A lysine at the end of a helix marks this site on large ribosomal subunit protein bL9 from Verrucomicrobiota, with glutamates further back along the helix and hydrophobic residues close by.

The target sequence, possibly one domain of the protein: MAKTDVILIKKVDGLGGEADQATVAAGYARNYLIPQGYAIPLTNANKRRVDSLRDRRQKRETEELNHAKELQGSLGKLILNIRMKTGEDGKMFGSVTSQVIAEELMSQFELELERRKILLPEPIKFAGEHLIEIRLHTDVTANLKVVIEGSAPILTAAE

The starting design, a 65-residue minibinder: SEEEEKQRAMQKLFRRFLRVVLKLKESQGEKRRELHKRFLKALDEGNYEAMEKVYREAKKAVREQ

All structures and binding outcomes here are computational estimates, and none has been measured.

On the binder's first helix, Gln11 and Arg15 hydrogen-bond to the target backbone, while Phe14 and Leu18 cover the patch around target Leu78 and Phe109. On its second helix, Arg32 and Arg33 form salt bridges with target Glu63 and Glu70, and Asp44 pairs with that lysine, target Lys77. Each design is made from the best so far, the incumbent, and compared with it.

What happens on changing binder glycine 29 to tyrosine and arginine 32 to histidine? Computed binding goes down sharply. Gly29 only grazes target Glu63 and Glu70, while Arg32 pairs with both and rests against target His67. The new design cannot be placed reliably on the target; added bulk and lost charge are both plausible causes.

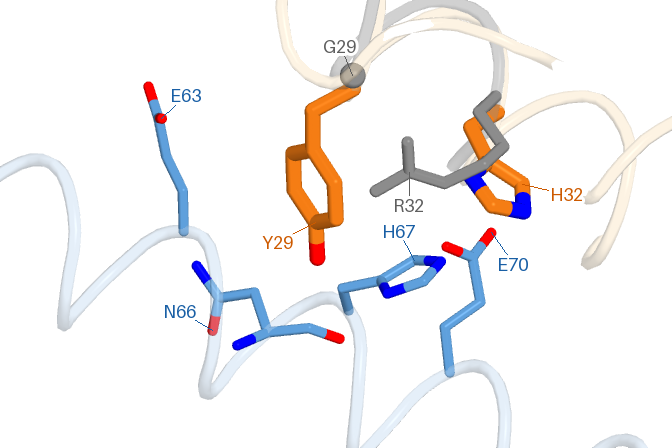
Glycine 29 to tyrosine and arginine 32 to histidine, old side chains gray and new ones orange, with target Glu63, His67 and Glu70 in blue. Only one of the repeated predictions is pictured each time, with dashes for its possible hydrogen bonds; the text goes by what most predictions agree on, which may be fewer bonds.

How does the binder fare with arginine 32 to lysine and arginine 33 to glutamate? It scores far below the incumbent, with no dependable bound structure. Both arginines originally pair with target Glu63 and Glu70. Lysine keeps the charge on a shorter side chain, whereas glutamate reverses it and probably repels those acids.

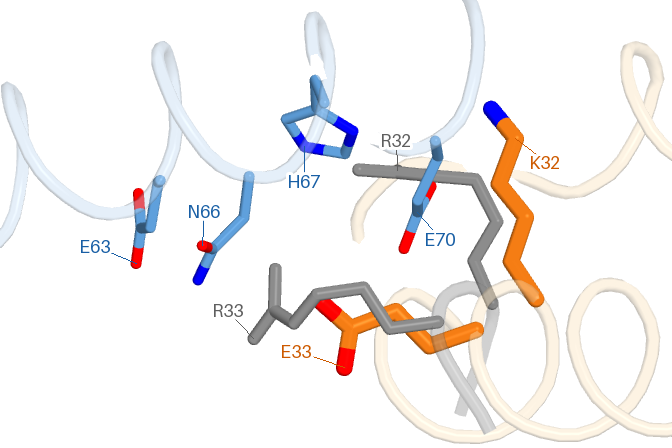
Arginine 32 to lysine and arginine 33 to glutamate, near target Glu63 and Glu70.

What about arginine 32 to methionine alone? This edit is predicted to impair binding severely, and the binder's placement becomes uncertain. Methionine is long enough that it might still lean on target His67, but it cannot form salt bridges, which suggests that arginine's charged tip matters here.

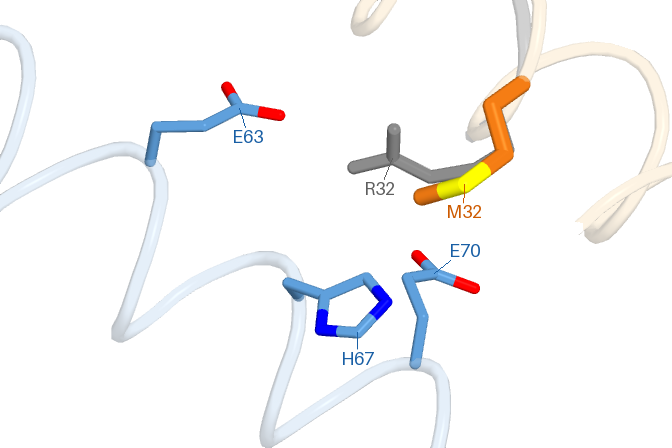
Arginine 32 to methionine, with target Glu63, His67 and Glu70.

What follows from histidine 36 to threonine, leucine 40 to phenylalanine and alanine 61 to valine? The design comes out far behind in the prediction. In the incumbent, His36 hydrogen-bonds to target Ser74, Leu40 lies against target Gly73 and Ser74, and Ala61 is off the interface on the third helix. A rigid ring may fit poorly so close to the target helix, but there is no reliable complex to confirm it.

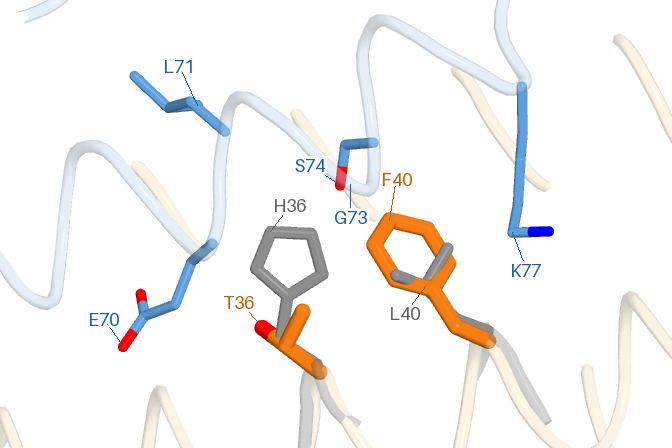
Histidine 36 to threonine and leucine 40 to phenylalanine, overlaid on the incumbent's pose by target Glu70, Gly73 and Ser74.

Where do arginine 15 to lysine and histidine 36 to asparagine lead? Computed binding goes up greatly, and both edits are carried forward. Lys15 stays against target Phe109 but lacks arginine's hydrogen bond to the Ile79 backbone in this model. Asn36 only brushes target Glu70 and Ser74, which histidine engaged, and binder Leu18 also leaves Ser74. These losses do not explain the gain, and neither edit can be credited alone.

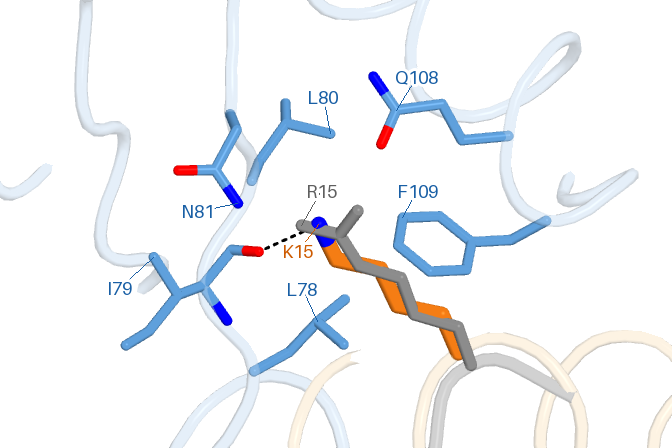
Arginine 15 to lysine, with target Ile79, Gln108 and Phe109.

What is the effect of glutamate 26 to tyrosine with arginine 33 to lysine? The pair is predicted to be deleterious. In the binder's loop, Tyr26 settles against target Glu64 and His67, where glutamate hardly reached Glu63. Lys33 still touches target Glu70 but loses both salt bridges and the contact with Asn66, so positive charge alone may not replace arginine's reach and forked tip.

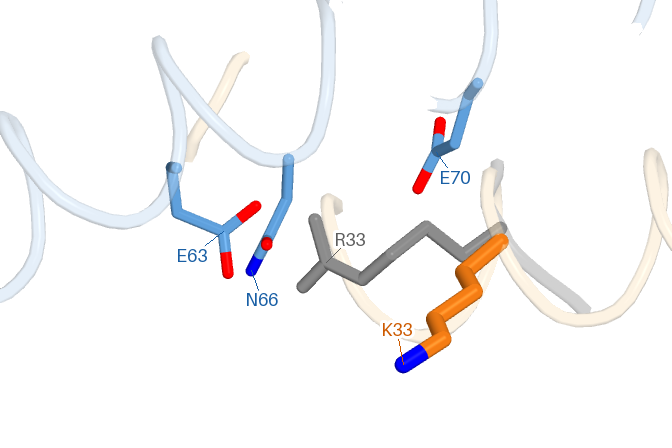
Arginine 33 to lysine, with target Glu63, Asn66 and Glu70.

How do lysine 41 to alanine, alanine 61 to valine and valine 62 to leucine compare? The design scores above the incumbent and replaces it. None of these positions touches the target steadily, before or after. Elsewhere, binder Gln11 gains contact with target Leu78, Arg32 and Arg33 lose their salt bridges to target Glu63, and Arg33 leaves Asn66. The contacts give no clear explanation; the binder's own helices may sit together differently.

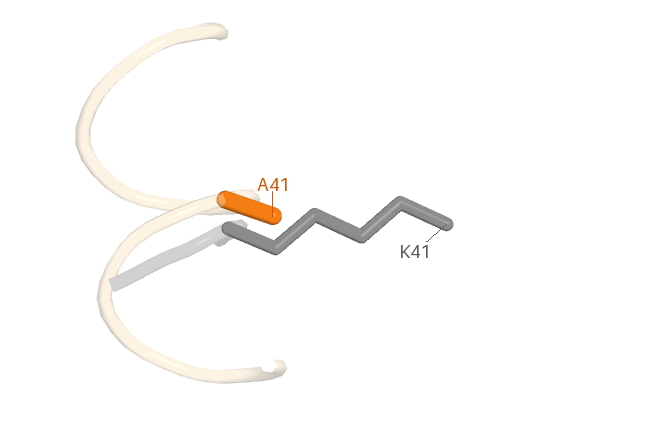
Lysine 41 to alanine, with no target residue near enough to draw.

What if phenylalanine 14 goes to tyrosine and arginine 33 to threonine? The result scores far below the incumbent. Tyr14 keeps the ring against target Lys77 and Leu78 and hydrogen-bonds to the Ser74 backbone. Thr33 trades a salt bridge with target Glu70 for a hydrogen bond. Binder Gln11, Leu40 and Leu43 lose touch with target Leu78, Gly73 and Lys77, respectively. Either the lost charge or a shift to accommodate tyrosine's hydroxyl could be responsible.

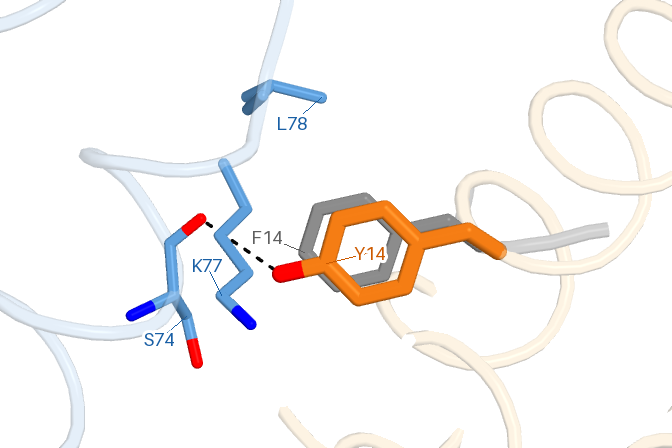
Phenylalanine 14 to tyrosine, with target Ser74, Lys77 and Leu78.

What comes of leucine 40 to phenylalanine with glutamate 45 to alanine? Computed binding goes down steeply, and no trustworthy complex emerges. The incumbent's Leu40 sits against target Gly73 and Lys77, while Glu45 has no steady partner on the target. Both designs with Phe40 fare badly, casting suspicion on the ring, although neither isolates it.

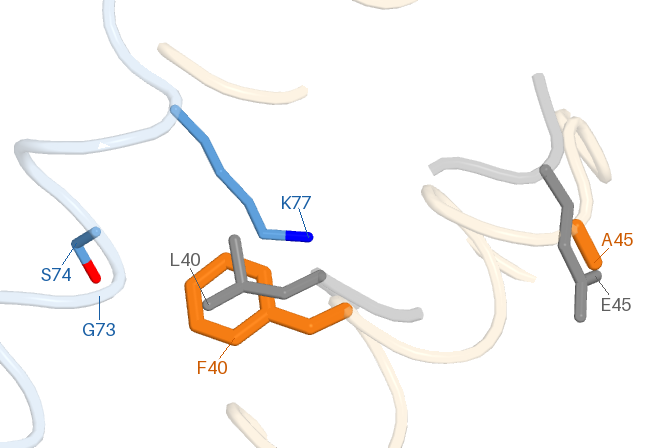
Leucine 40 to phenylalanine and glutamate 45 to alanine, with target Gly73, Ser74 and Lys77.

How about lysine 15 to histidine, leucine 18 to glutamine and arginine 33 to leucine? Together they are predicted to be strongly deleterious, leaving the binding mode unresolved. Lys15 and Leu18 both cover target Leu78 and Phe109, and Arg33 pairs with target Glu70. The edits put polar groups by a greasy patch and a greasy group by an acid, and either mismatch could contribute.

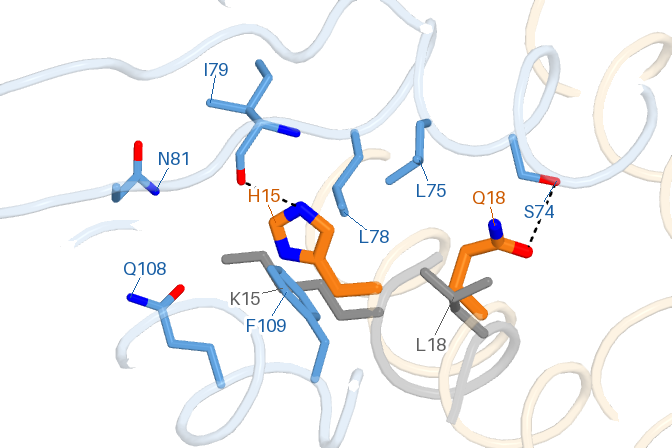
Lysine 15 to histidine and leucine 18 to glutamine, with target Leu78, Ile79 and Phe109.

What does leucine 22 to isoleucine do? It comes out behind in the prediction. Either side chain reaches target Leu111 from the first helix. Binder Gln11 loses target Leu78, while Arg32 and Arg33 regain their bridges to target Glu63, and Arg32 meets His67. These mixed changes do not settle the cause, though isoleucine's branch near the backbone may suit this helical position less well.

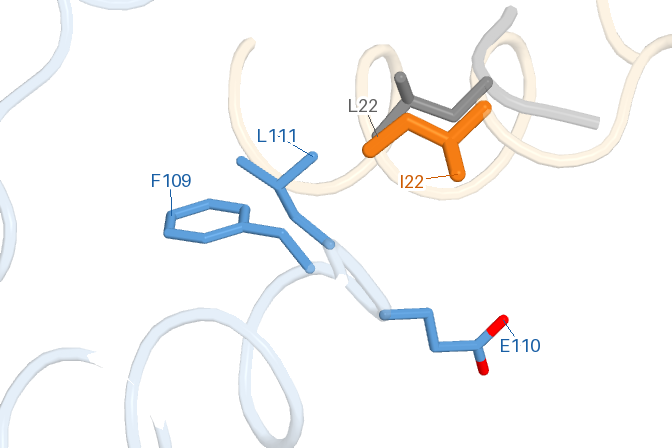
Leucine 22 to isoleucine, with target Phe109, Glu110 and Leu111.

And leucine 43 to phenylalanine? This edit is predicted to improve binding and joins the incumbent. Like leucine, the ring rests on target Lys77 from the second helix, perhaps giving the lysine's hydrocarbon stem a broader surface. Binder Lys15 gains a hydrogen bond to target Gln108, Arg19 a contact with target Glu110, and Arg32 a salt bridge with target Glu63, while Leu18 leaves target Leu78.

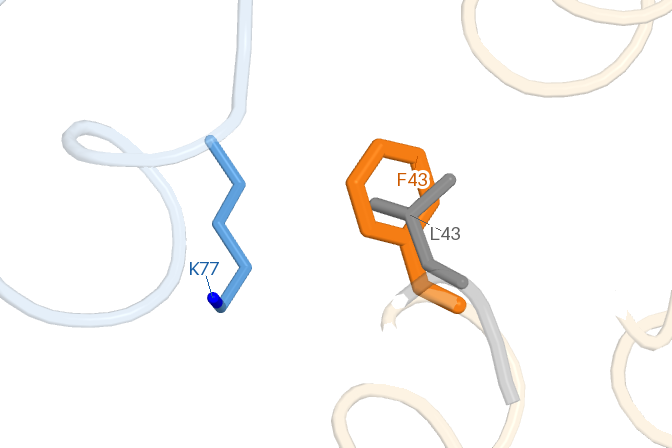
Leucine 43 to phenylalanine, beside target Lys77.

How do arginine 33 to glutamate and aspartate 44 to glutamine play out? Computed binding goes down heavily, with no reliable placement. In the incumbent, Arg33 bridges to target Glu63 and Glu70, and Asp44 to target Lys77. Reversing one charge and removing the other probably undoes the pairing at both ends of the second helix.

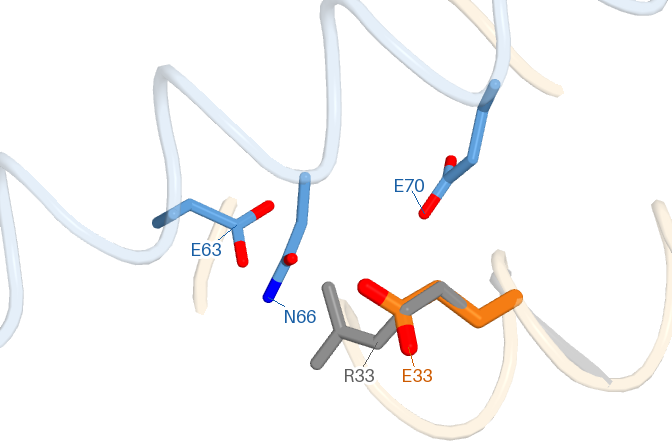
Arginine 33 to glutamate, overlaid on the incumbent's pose by target Glu63, Asn66 and Glu70.

What results from leucine 18 to proline and aspartate 44 to phenylalanine? The design scores far below the incumbent and cannot be positioned with confidence. Leu18 touches target Phe109 from within the first helix, which proline would probably distort. Phenylalanine, meanwhile, cannot replace aspartate's salt bridge to target Lys77.

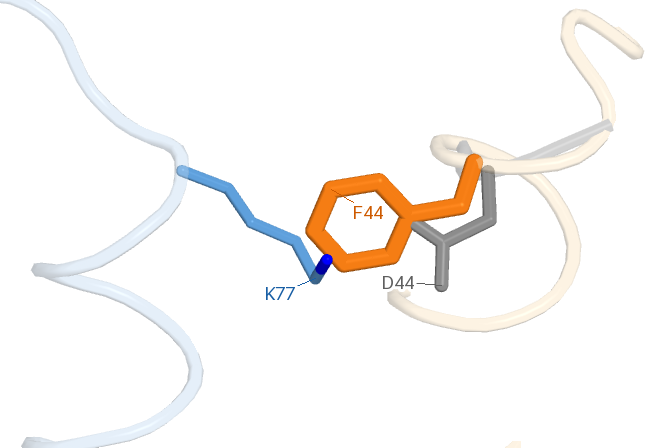
Aspartate 44 to phenylalanine, overlaid on the incumbent's pose by target Lys77.

Where do phenylalanine 14 to asparagine and arginine 33 to histidine leave the binder? It comes out far behind in the prediction. Asn14 scarcely reaches target Ser74, Lys77 and Leu78, which the ring covers. His33 hydrogen-bonds to target Glu70 but forms neither salt bridge. Binder Asn36 gains contacts with target Glu70 and Ser74, while binder Gln11, Lys15 and Arg19 lose ground. Both the missing ring and the missing charge plausibly matter.

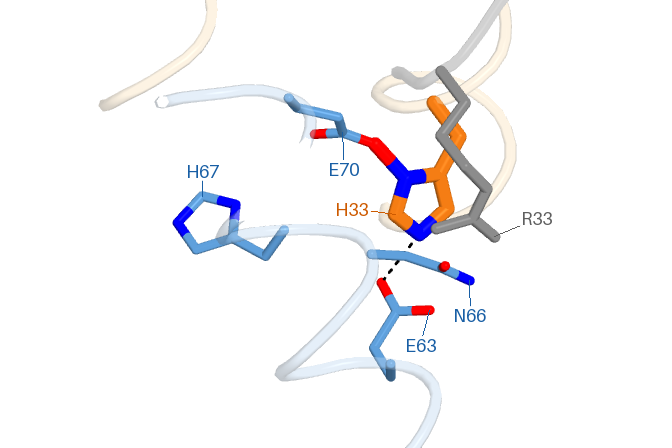
Arginine 33 to histidine, with target Glu63, Asn66 and Glu70.

What happens with glutamate 5 to arginine? The edit is predicted to be roughly neutral, and the incumbent stays. Neither side chain, early in the first helix, has a steady target contact, which probably explains why reversing the charge matters so little.

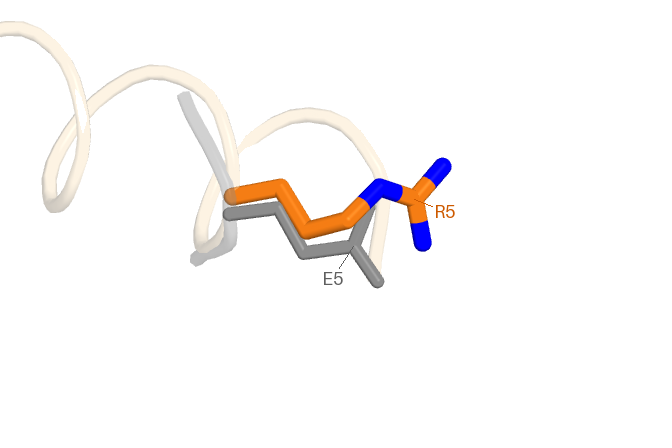
Glutamate 5 to arginine, with no target residue near enough to draw.

The best design overall: SEEEEKQRAMQKLFKRFLRVVLKLKESQGEKRRELNKRFLAAFDEGNYEAMEKVYREAKKVLREQ

It carries arginine 15 to lysine, histidine 36 to asparagine, lysine 41 to alanine, leucine 43 to phenylalanine, alanine 61 to valine and valine 62 to leucine. It scores far above the start, and its interface is confidently predicted.

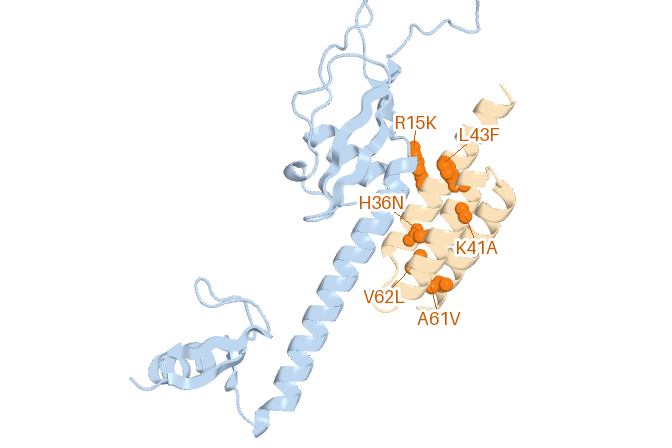
The final complex, target pale blue and binder pale orange, with side chains that differ from the start as orange spheres.

Along the binder's second helix, the predictions favor arginines at 32 and 33 facing target Glu63 and Glu70, and Leu40, Phe43 and Asp44 around target Lys77, offering hydrophobic surface for its stem and an acid for its charge. On the first helix they favor hydrophobic Phe14, Leu18 and Leu22 over target Leu78, Phe109 and Leu111. Polar contacts border that patch: in the final model, Gln11 and Lys15 hydrogen-bond to the target backbone, and Lys23 pairs with target Glu110. Lys15 is favored jointly with Asn36, which ends up hydrogen-bonded to target Glu70.

The predictions argue against replacing either arginine, even with lysine, and against isoleucine at 22. Designs with asparagine or tyrosine at 14, glutamine or proline at 18, phenylalanine at 40 or no acid at 44 also score poorly. Of these cautions, only methionine at 32 and isoleucine at 22 rest on single edits, so the others are less certain.